Nanobody variants against a Bacteroidota ABC transporter permease

The surface covered on this target, an ABC transporter permease from Bacteroidota, comprised an N-terminal loop, one face of a helix and a neighboring strand. The binder was a 119-residue nanobody (VHH). None of the designs was made or assayed, and all structures and binding effects were computed.

Target sequence, possibly a single domain of the protein: MLMANVTPYLDETSVETCFKVEASCIFVKNGHLSETGLIENAAQTCATIVGQSFFDDKDKDGNKNKVVGYISAVKKVEVFALPKVGETITTKGELISRYDNEAFSSCTIASETFRNGELIVACTLNFLIHEV

Starting nanobody: EVQLVESGGGLVQPGRSLTLSCAASGFTVSNALMGWYRQAPGKQRELVAAIKGDATIMADSVKGRFTISRDNAKNSIYLQMNSLRPEDTALYYCARFEFLSPLAFIIYWGQGTQVTVSS

Folding the sequences together gives this model.
């Protein structure tokens, strides 16, 4: 499990999580959290924003109680460092834009990951969201 | 099959309290990422609170008045709402996030429970 128990900061367009890198994490290689693990951390951090952006007063509710989300594109990824086991990273996600049509919703979310205040990862992720 | 059943909504006067419950089945709540969302007429659904394991957070608009909690034995999460205001009037939804891969997840929603705060 990539995400440990963290205390997220949430508002309408942003979220923040903390994650301590544990040796038992499946994304740890050679004592460091891998790029795949960093992207997973970012995706889980941003998913709560996706829940907000999907539902406006024009969407159908009540008859559908399951929504599927995908990362449809990783538009930009910059990895400046891989954190070591024992380090804690902080990831912030922010909604940049949302587009809706009758078939799906699309969200662009920017995320930044920090170690001791130093930026170590910056991502821009596109999510596609639809009802099942 | 994942199911989420909210209860505890109702009509209350300003300044009073309510407790919402979300009973979960088909998964164990103990380490699940779950949250409470609310949607007022004509507005987007907004996140109210989230919980995963022992970690919790509250939206700024309800901080100090609402508390999220979990009972593993009853496989449920709760939203304690104190000092209710008319602007808290909304349909309140329980949500669960299931992460299938680094690139895919499912959000499960309950059917909602109505909270109406008016004199």
């Amino acid at each position: 499990m990539l995400m440990a128990n963290v205390t997220p900061y949430l508002d309408e367009t942003s979220v923040e999580t903390c994650f301590k890198v544990e040796a038992s994490c499946i994304f740890v290689k050679n004592g460091h959290l891998s790029e795949t693990g960093l992207i997973e951390n970012a995706a889980q951090t941003c998913a709560t924003i996706v829940g907000q952006s999907f539902f406006d007063d024009k969407d159908k509710d009540g008859n559908k109680n399951k929504v599927v989300g995908y990362i449809s594109a990783v538009k930009k990824v910059e990895v400046f460092a891989l954190p070591k086991v024992g380090e804690t990273i902080t990831t912030k996600g922010e909604l940049i834009s949302r587009y809706d049509n009758e078939a799906f919703s699309s969200c662009t979310i920017a995320s930044e990951t920090f170690r001791n205040g130093e930026l170590i990862v910056a991502c821009t992720l596109n999510f596609l969201i639809h009802e099942v | 099959e994942v199911q989420l059943v909210e209860s505890g909504g109702g009509l209350v006067q300003p300044g009073r309290s309510l407790t919402l419950s979300c009973a979960a089945s088909g998964f164990t709540v103990s380490n699940a990422l779950m949250g409470w969302y609310r949607q007022a007429p004509g507005k987007q659904r907004e996140l109210v609170a989230a919980i995963k394991g022992d970690a919790t957070i509250m939206a700024d608009s309800v901080k100090g008045r609402f508390t999220i909690s979990r009972d593993n034995a009853k496989n449920s999460i709760y939203l304690q709402m104190n000092s209710l205001r008319p602007e808290d009037t909304a349909l309140y939804y329980c949500a669960r996030f299931e992460f299938l891969s680094p690139l895919a997840f499912i959000i499960y929603w309950g059917q909602g429970t109505q909270v109406t705060v008016s004199s």

Numbering runs sequentially along each chain and follows no antibody scheme. Each variant was built on and compared with the baseline, the best design up to that point.

1. F99L, in the binder's CDR3, was evaluated for its effect on binding, and the prediction was unfavorable. Leucine kept the position hydrophobic but gave up the aromatic ring. Neither the start nor the variant could be placed reliably on the target, so no particular contact explained the loss.

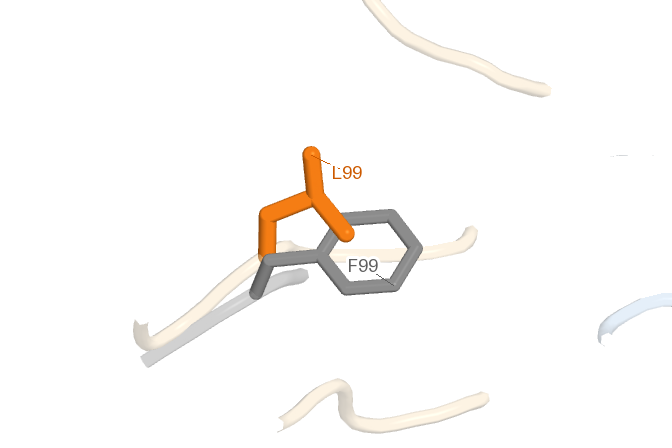
F99L, with the old binder laid onto the new pose, the old side chain gray and the new one orange; target residues, blue in close-ups, are too distant to be drawn here. These views use one predicted model apiece and draw its polar contacts as dashes; the description keeps to bonds found in a majority of the models.

2. With F105N, also in CDR3, the predicted result was a loss of binding. A large hydrophobic ring became a small polar amide. The position may have needed nonpolar surface, although neither design had a dependable pose in which to check this.

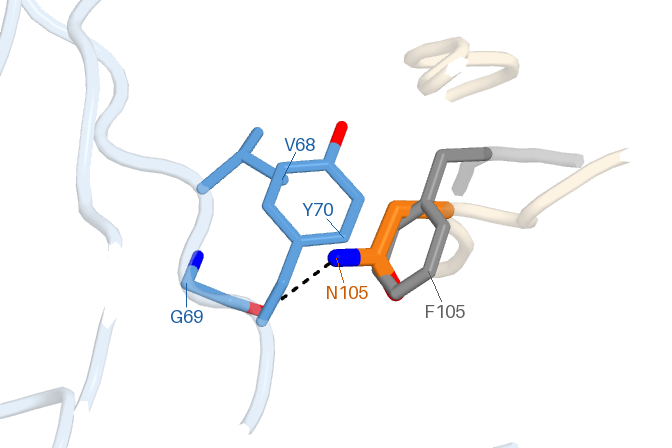
F105N, with the old binder laid onto the new pose, beside target Val68, Gly69 and Tyr70.

3. F99Y was flagged for a possible loss of predicted affinity. Tyrosine retained the ring and added only a hydroxyl. The binding geometry remained uncertain, but together with the leucine variant this suggested a preference for a plain aromatic ring at binder position 99.

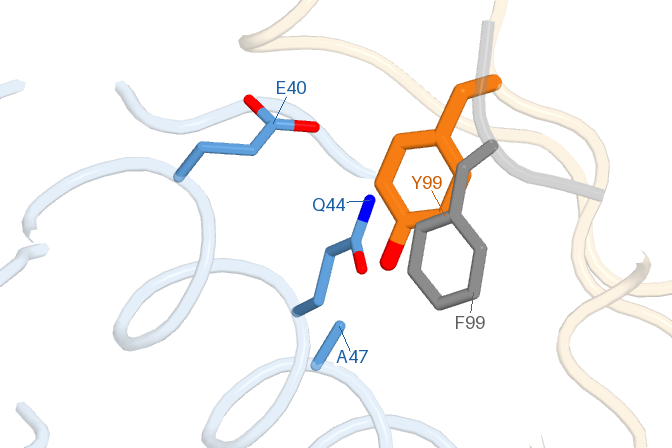
F99Y, shown with target Glu40, Gln44 and Ala47.

4. F105I was predicted to make a poorer binder than the baseline. Again there was no trustworthy pose to interpret. Since isoleucine is nonpolar, hydrophobicity alone seemed insufficient at this CDR3 position, and the size or flat shape of phenylalanine probably mattered.

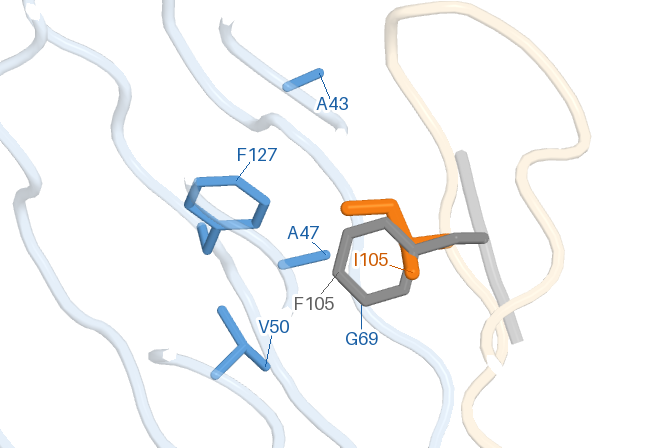
F105I, shown with target Ala43, Ala47, Val50, Gly69 and Phe127.

5. For I57S, in CDR2, the computed call on binding was favorable. Whereas the Ile57 design had no well-defined placement, Ser57 sat against Val6 and Thr7 in the target's N-terminal loop and hydrogen-bonded to the Thr7 backbone. Removing a bulky, branched side chain plausibly let CDR2 approach that loop. The change was carried into the baseline.

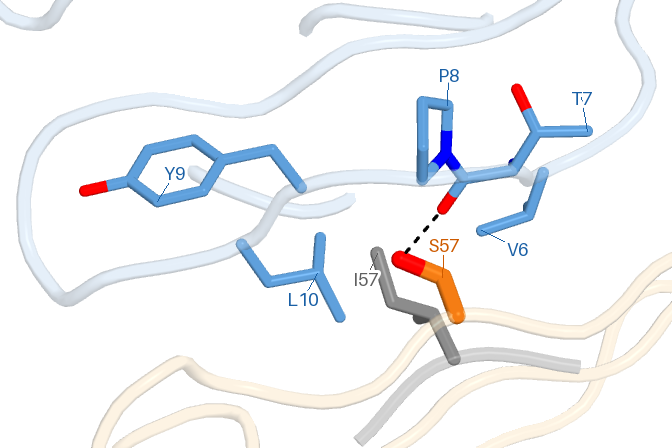
I57S beside the target stretch from Val6 to Leu10.

6. Giving the binder L103I, in CDR3, left predicted binding about unchanged. Both residues rested against target Ile71 and made a backbone-to-backbone hydrogen bond with it, which may explain why the two isomers were interchangeable. Elsewhere, binder Gln44 gained a hydrogen bond to target Arg98, while contacts with target Leu2 and Phe55 were lost. The baseline kept Leu103.

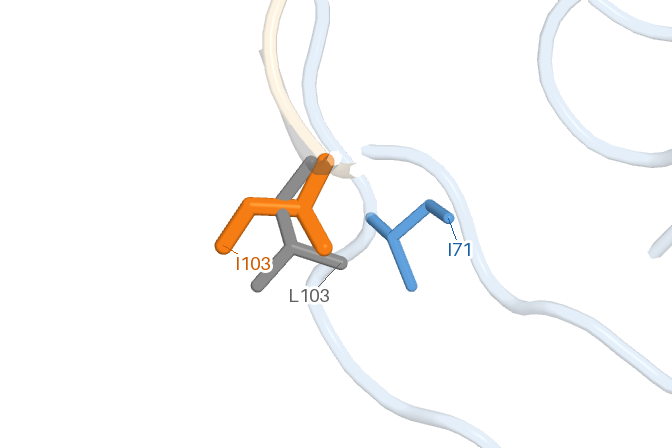
L103I, shown with target Ile71.

7. F97L drew a flag for a possible drop in modelled affinity. In the baseline, Phe97 of CDR3 lay against Ala47 and Thr48 on the target helix, and with leucine the binder no longer had a reliable pose. The broad ring probably covered these small helix residues in a way that leucine could not.

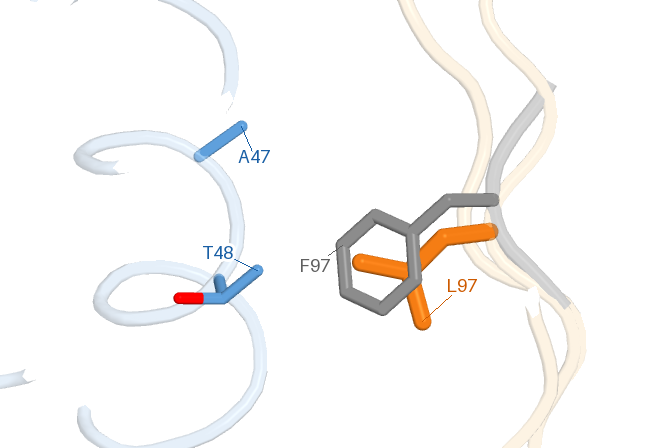
F97L, shown with target Ala47 and Thr48.

8. S57A was predicted to be on par with the baseline. Alanine gave up serine's packing against target Val6 and Thr7 and its hydrogen bond, and only grazed target Glu16. Binder Lys52 shifted from target Leu2 to target Gln44, and binder Phe99 and Trp109 also lost some packing. The tie suggested that serine's advantage over isoleucine came mainly from its small size, with the hydroxyl dispensable. Ser57 was retained.

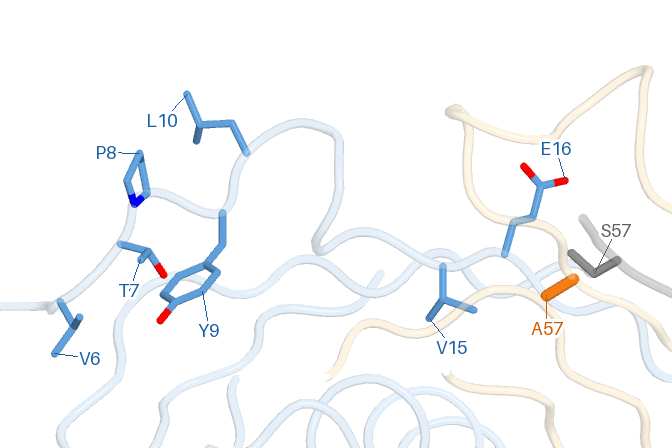
S57A, shown with target Val6 through Leu10, Val15 and Glu16.

9. I107V, in CDR3, was assessed as unfavorable for predicted binding. Ile107 had made a main-chain hydrogen bond with Val67 of the target strand, while the valine variant could not be positioned with confidence. Valine offers the same backbone groups, so that contact did not explain the result.

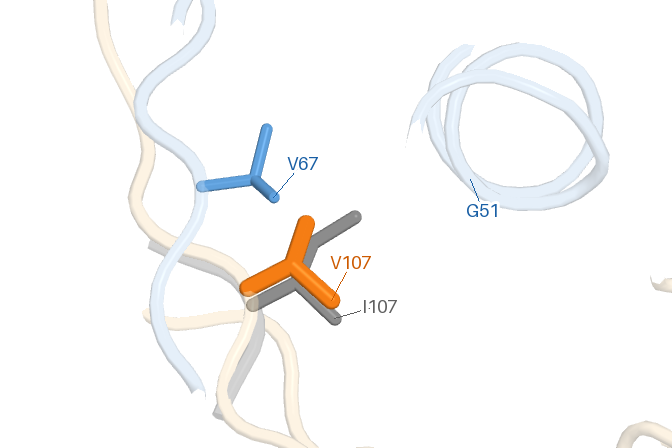
I107V, shown with target Gly51 and Val67.

10. With L103G, the modelled result was an improvement in binding. Glycine lost leucine's packing against target Ile71 but kept the backbone pairing with it, and added a hydrogen bond from its own backbone to target Glu40. Binder Trp109 lost contact with target Phe55. Glycine's flexibility may have let CDR3 engage both helix and strand in a conformation less accessible to leucine or isoleucine. This variant became the baseline.

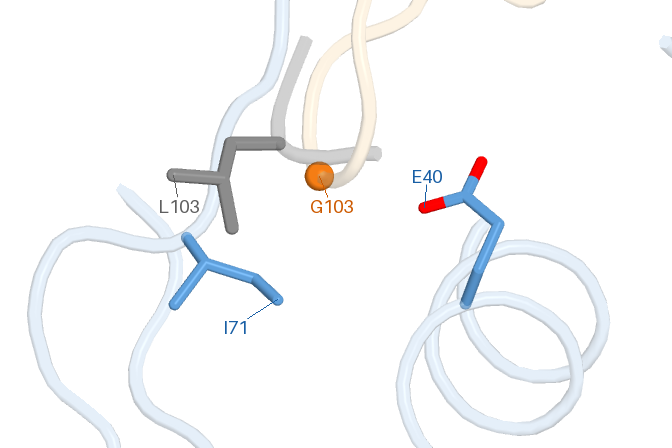
L103G, shown with target Glu40 and Ile71.

11. I107V, now on the Gly103 baseline, was flagged as possibly neutral for predicted affinity. Valine preserved the main-chain bond to target Val67. Binder Trp109 regained target Phe55, but binder Tyr37 lost target Gly51, and binder Ser57 and Asp60 lost contacts with target Leu10. The cost of this change evidently depended on the rest of the binder, perhaps because a more flexible CDR3 could accommodate it. Ile107 stayed.

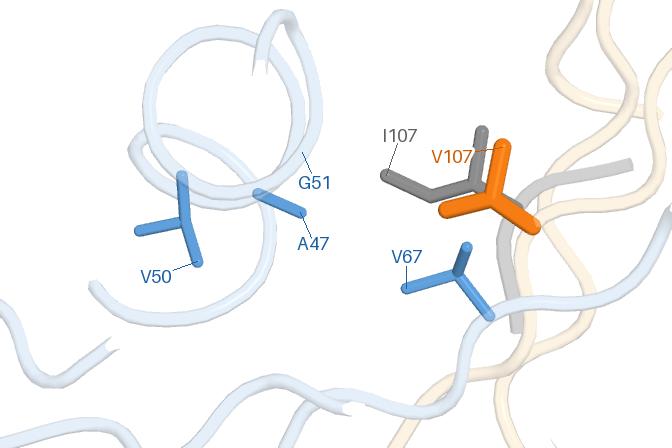
I107V, shown with target Ala47, Val50, Gly51 and Val67.

12. F105Q was predicted to make a far poorer binder than the baseline. Phe105 had nestled among target Ala47, Val50, Gly69 and Phe127, with its backbone hydrogen-bonded to that of Gly69. With glutamine, no dependable pose remained. A polar amide is a poor match for this nonpolar patch between helix and strands. Given the asparagine and isoleucine results, the site appeared to need both the hydrophobicity and the shape of the ring.

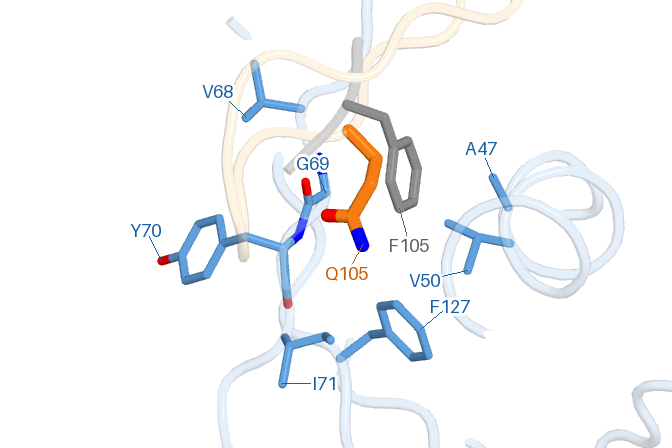
F105Q, with the variant laid onto the earlier design's pose, among target Ala47, Val50, Val68 through Ile71, and Phe127.

13. For K52N, in CDR2, the computed call on binding was strongly favorable. Lysine had touched target Leu2 and hydrogen-bonded to target Asn5. Asparagine kept both interactions, packed against Asn5 as well, and added a hydrogen bond to the backbone of target Val6. Its short, neutral amide probably fitted close against the loop better than a long, charged side chain. Among other shifts, binder Ala55 and Ser101 gained packing and binder Gln44 bonded to target Arg98, while binder Asp60 lost its backbone bond with target Leu10. Asn52 joined the baseline.

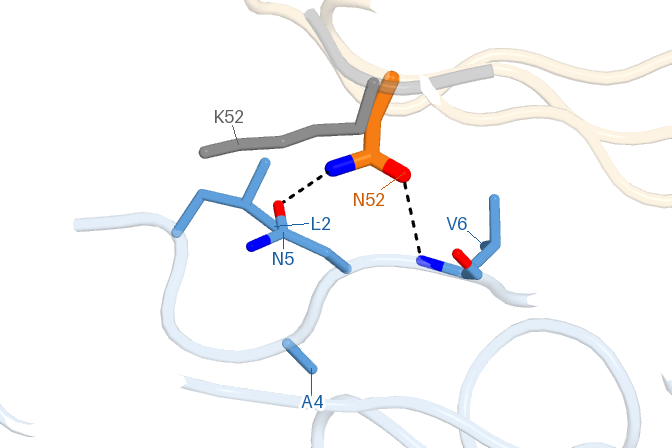
K52N, shown with target Leu2, Ala4, Asn5 and Val6.

14. Introducing P102T into CDR3 brought a predicted loss of binding. Proline and threonine alike only brushed target Phe27, Thr36 and Glu40, so local contacts offered no explanation. Farther away, binder Asn52 lost its contact with target Leu2 and its bond to target Val6, and binder Ser57 lost target Leu10. Proline may have held CDR3 in a shape that helped seat the rest of the binder.

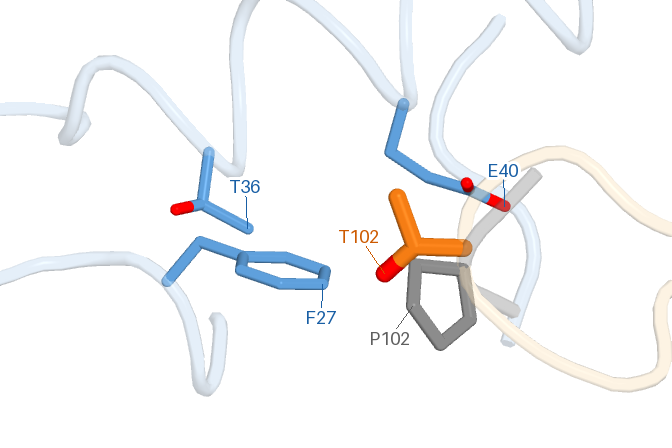
P102T, shown with target Phe27, Thr36 and Glu40.

15. A59L, in CDR2, was flagged for a possible gain in predicted affinity. Alanine had scarcely reached target Leu10, whereas leucine packed against both Leu10 and Asp11. The longer nonpolar side chain probably filled unused space along the loop. Binder Asp60 recovered its backbone bond with target Leu10, although it came near the like charge of target Asp11. Binder Ser57 traded its hydrogen bond to target Thr7 for packing against target Pro8. The change was carried forward.

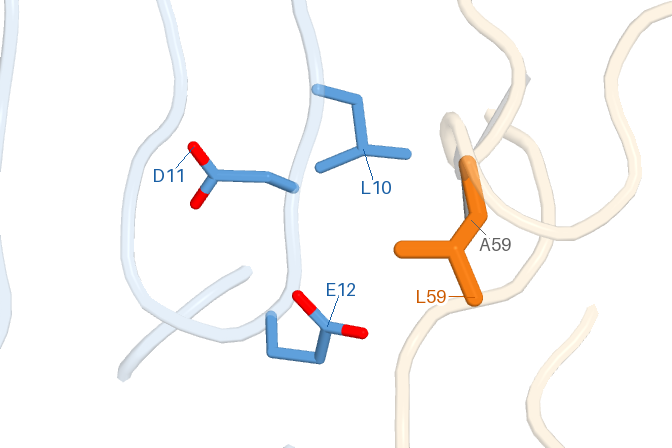
A59L, shown with target Leu10, Asp11 and Glu12.

16. A104W, in CDR3, was modelled as a far poorer binder than the baseline. Alanine had rested against target Tyr70, and tryptophan reached target Val68 as well. However, binder Ser101 lost target Phe27, and binder Asn52 lost target Leu2 while gaining a bond to the backbone of target Ala4. The bulky indole may have displaced the loop, though these modest contact changes did not fully account for so large a drop.

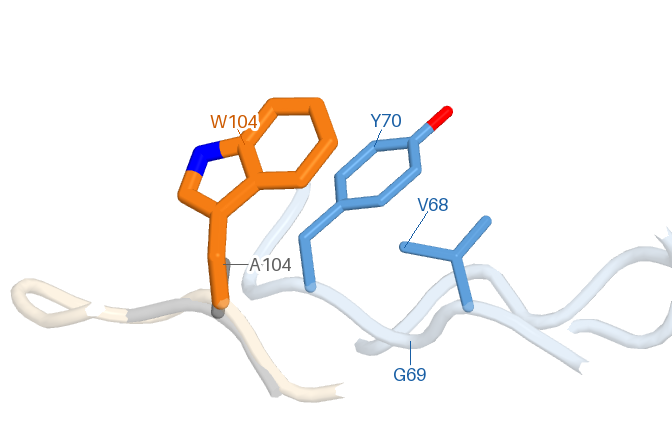
A104W, shown with target Val68, Gly69 and Tyr70.

17. N52K, a return to the starting residue, was evaluated as strongly unfavorable for predicted binding. Lysine still touched target Leu2 and bonded to target Asn5, but lost the packing against Asn5 and the bond to the Val6 backbone. Binder Ser101 also lost its contacts with target Phe27 and Glu40, and binder Glu46 approached the like-charged target Glu12. This supported the inference that a compact amide suited the loop better, and Asn52 was kept.

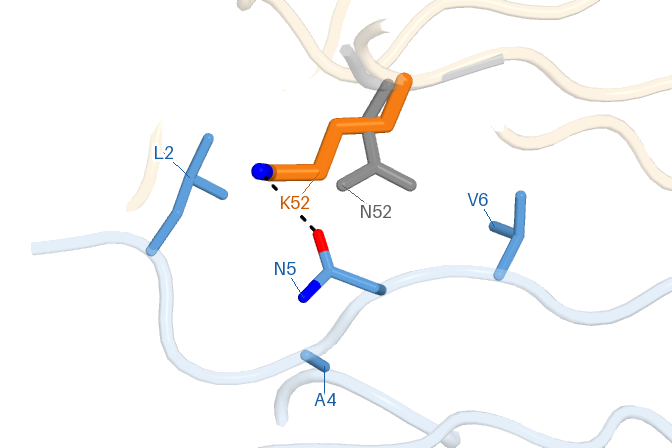
N52K, shown with target Leu2, Ala4, Asn5 and Val6.

The best design overall was variant 15, carrying K52N/I57S/A59L/L103G. It had a confidently modelled interface and was predicted to bind far better than the start.

Its sequence: EVQLVESGGGLVQPGRSLTLSCAASGFTVSNALMGWYRQAPGKQRELVAAINGDATSMLDSVKGRFTISRDNAKNSIYLQMNSLRPEDTALYYCARFEFLSPGAFIIYWGQGTQVTVSS

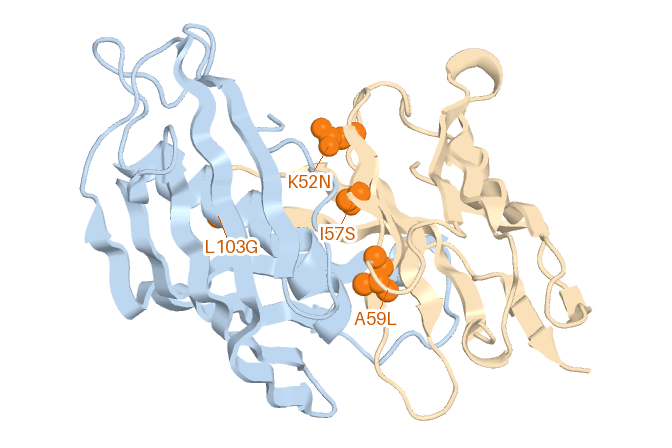
The whole final complex, with the target pale blue, the binder pale orange and the side chains that differ from the start as orange spheres.

Along the target's strand, the predictions favored a CDR3 that paired through its backbone. Binder Gly103, Phe105 and Ile107 bonded to target Ile71, Gly69 and Val67, respectively, and framework Trp109 continued the pairing to target Asn65. Within that loop they favored proline at 102, glycine at 103 and a small residue at 104, with isoleucine the safer choice at 107. Against the target's helix they favored phenylalanine at binder positions 97, 99 and 105. Framework Tyr37 and Leu47 also met the helix but were never varied.

At the target's N-terminal loop, the predictions favored a close-fitting CDR2, with a short hydrogen-bonding amide at 52, a small side chain at 57 and a longer hydrophobic one at 59. They argued against lysine at 52, bulk at 57 or 104, threonine in place of Pro102, and aliphatic or more polar replacements for the CDR3 phenylalanines.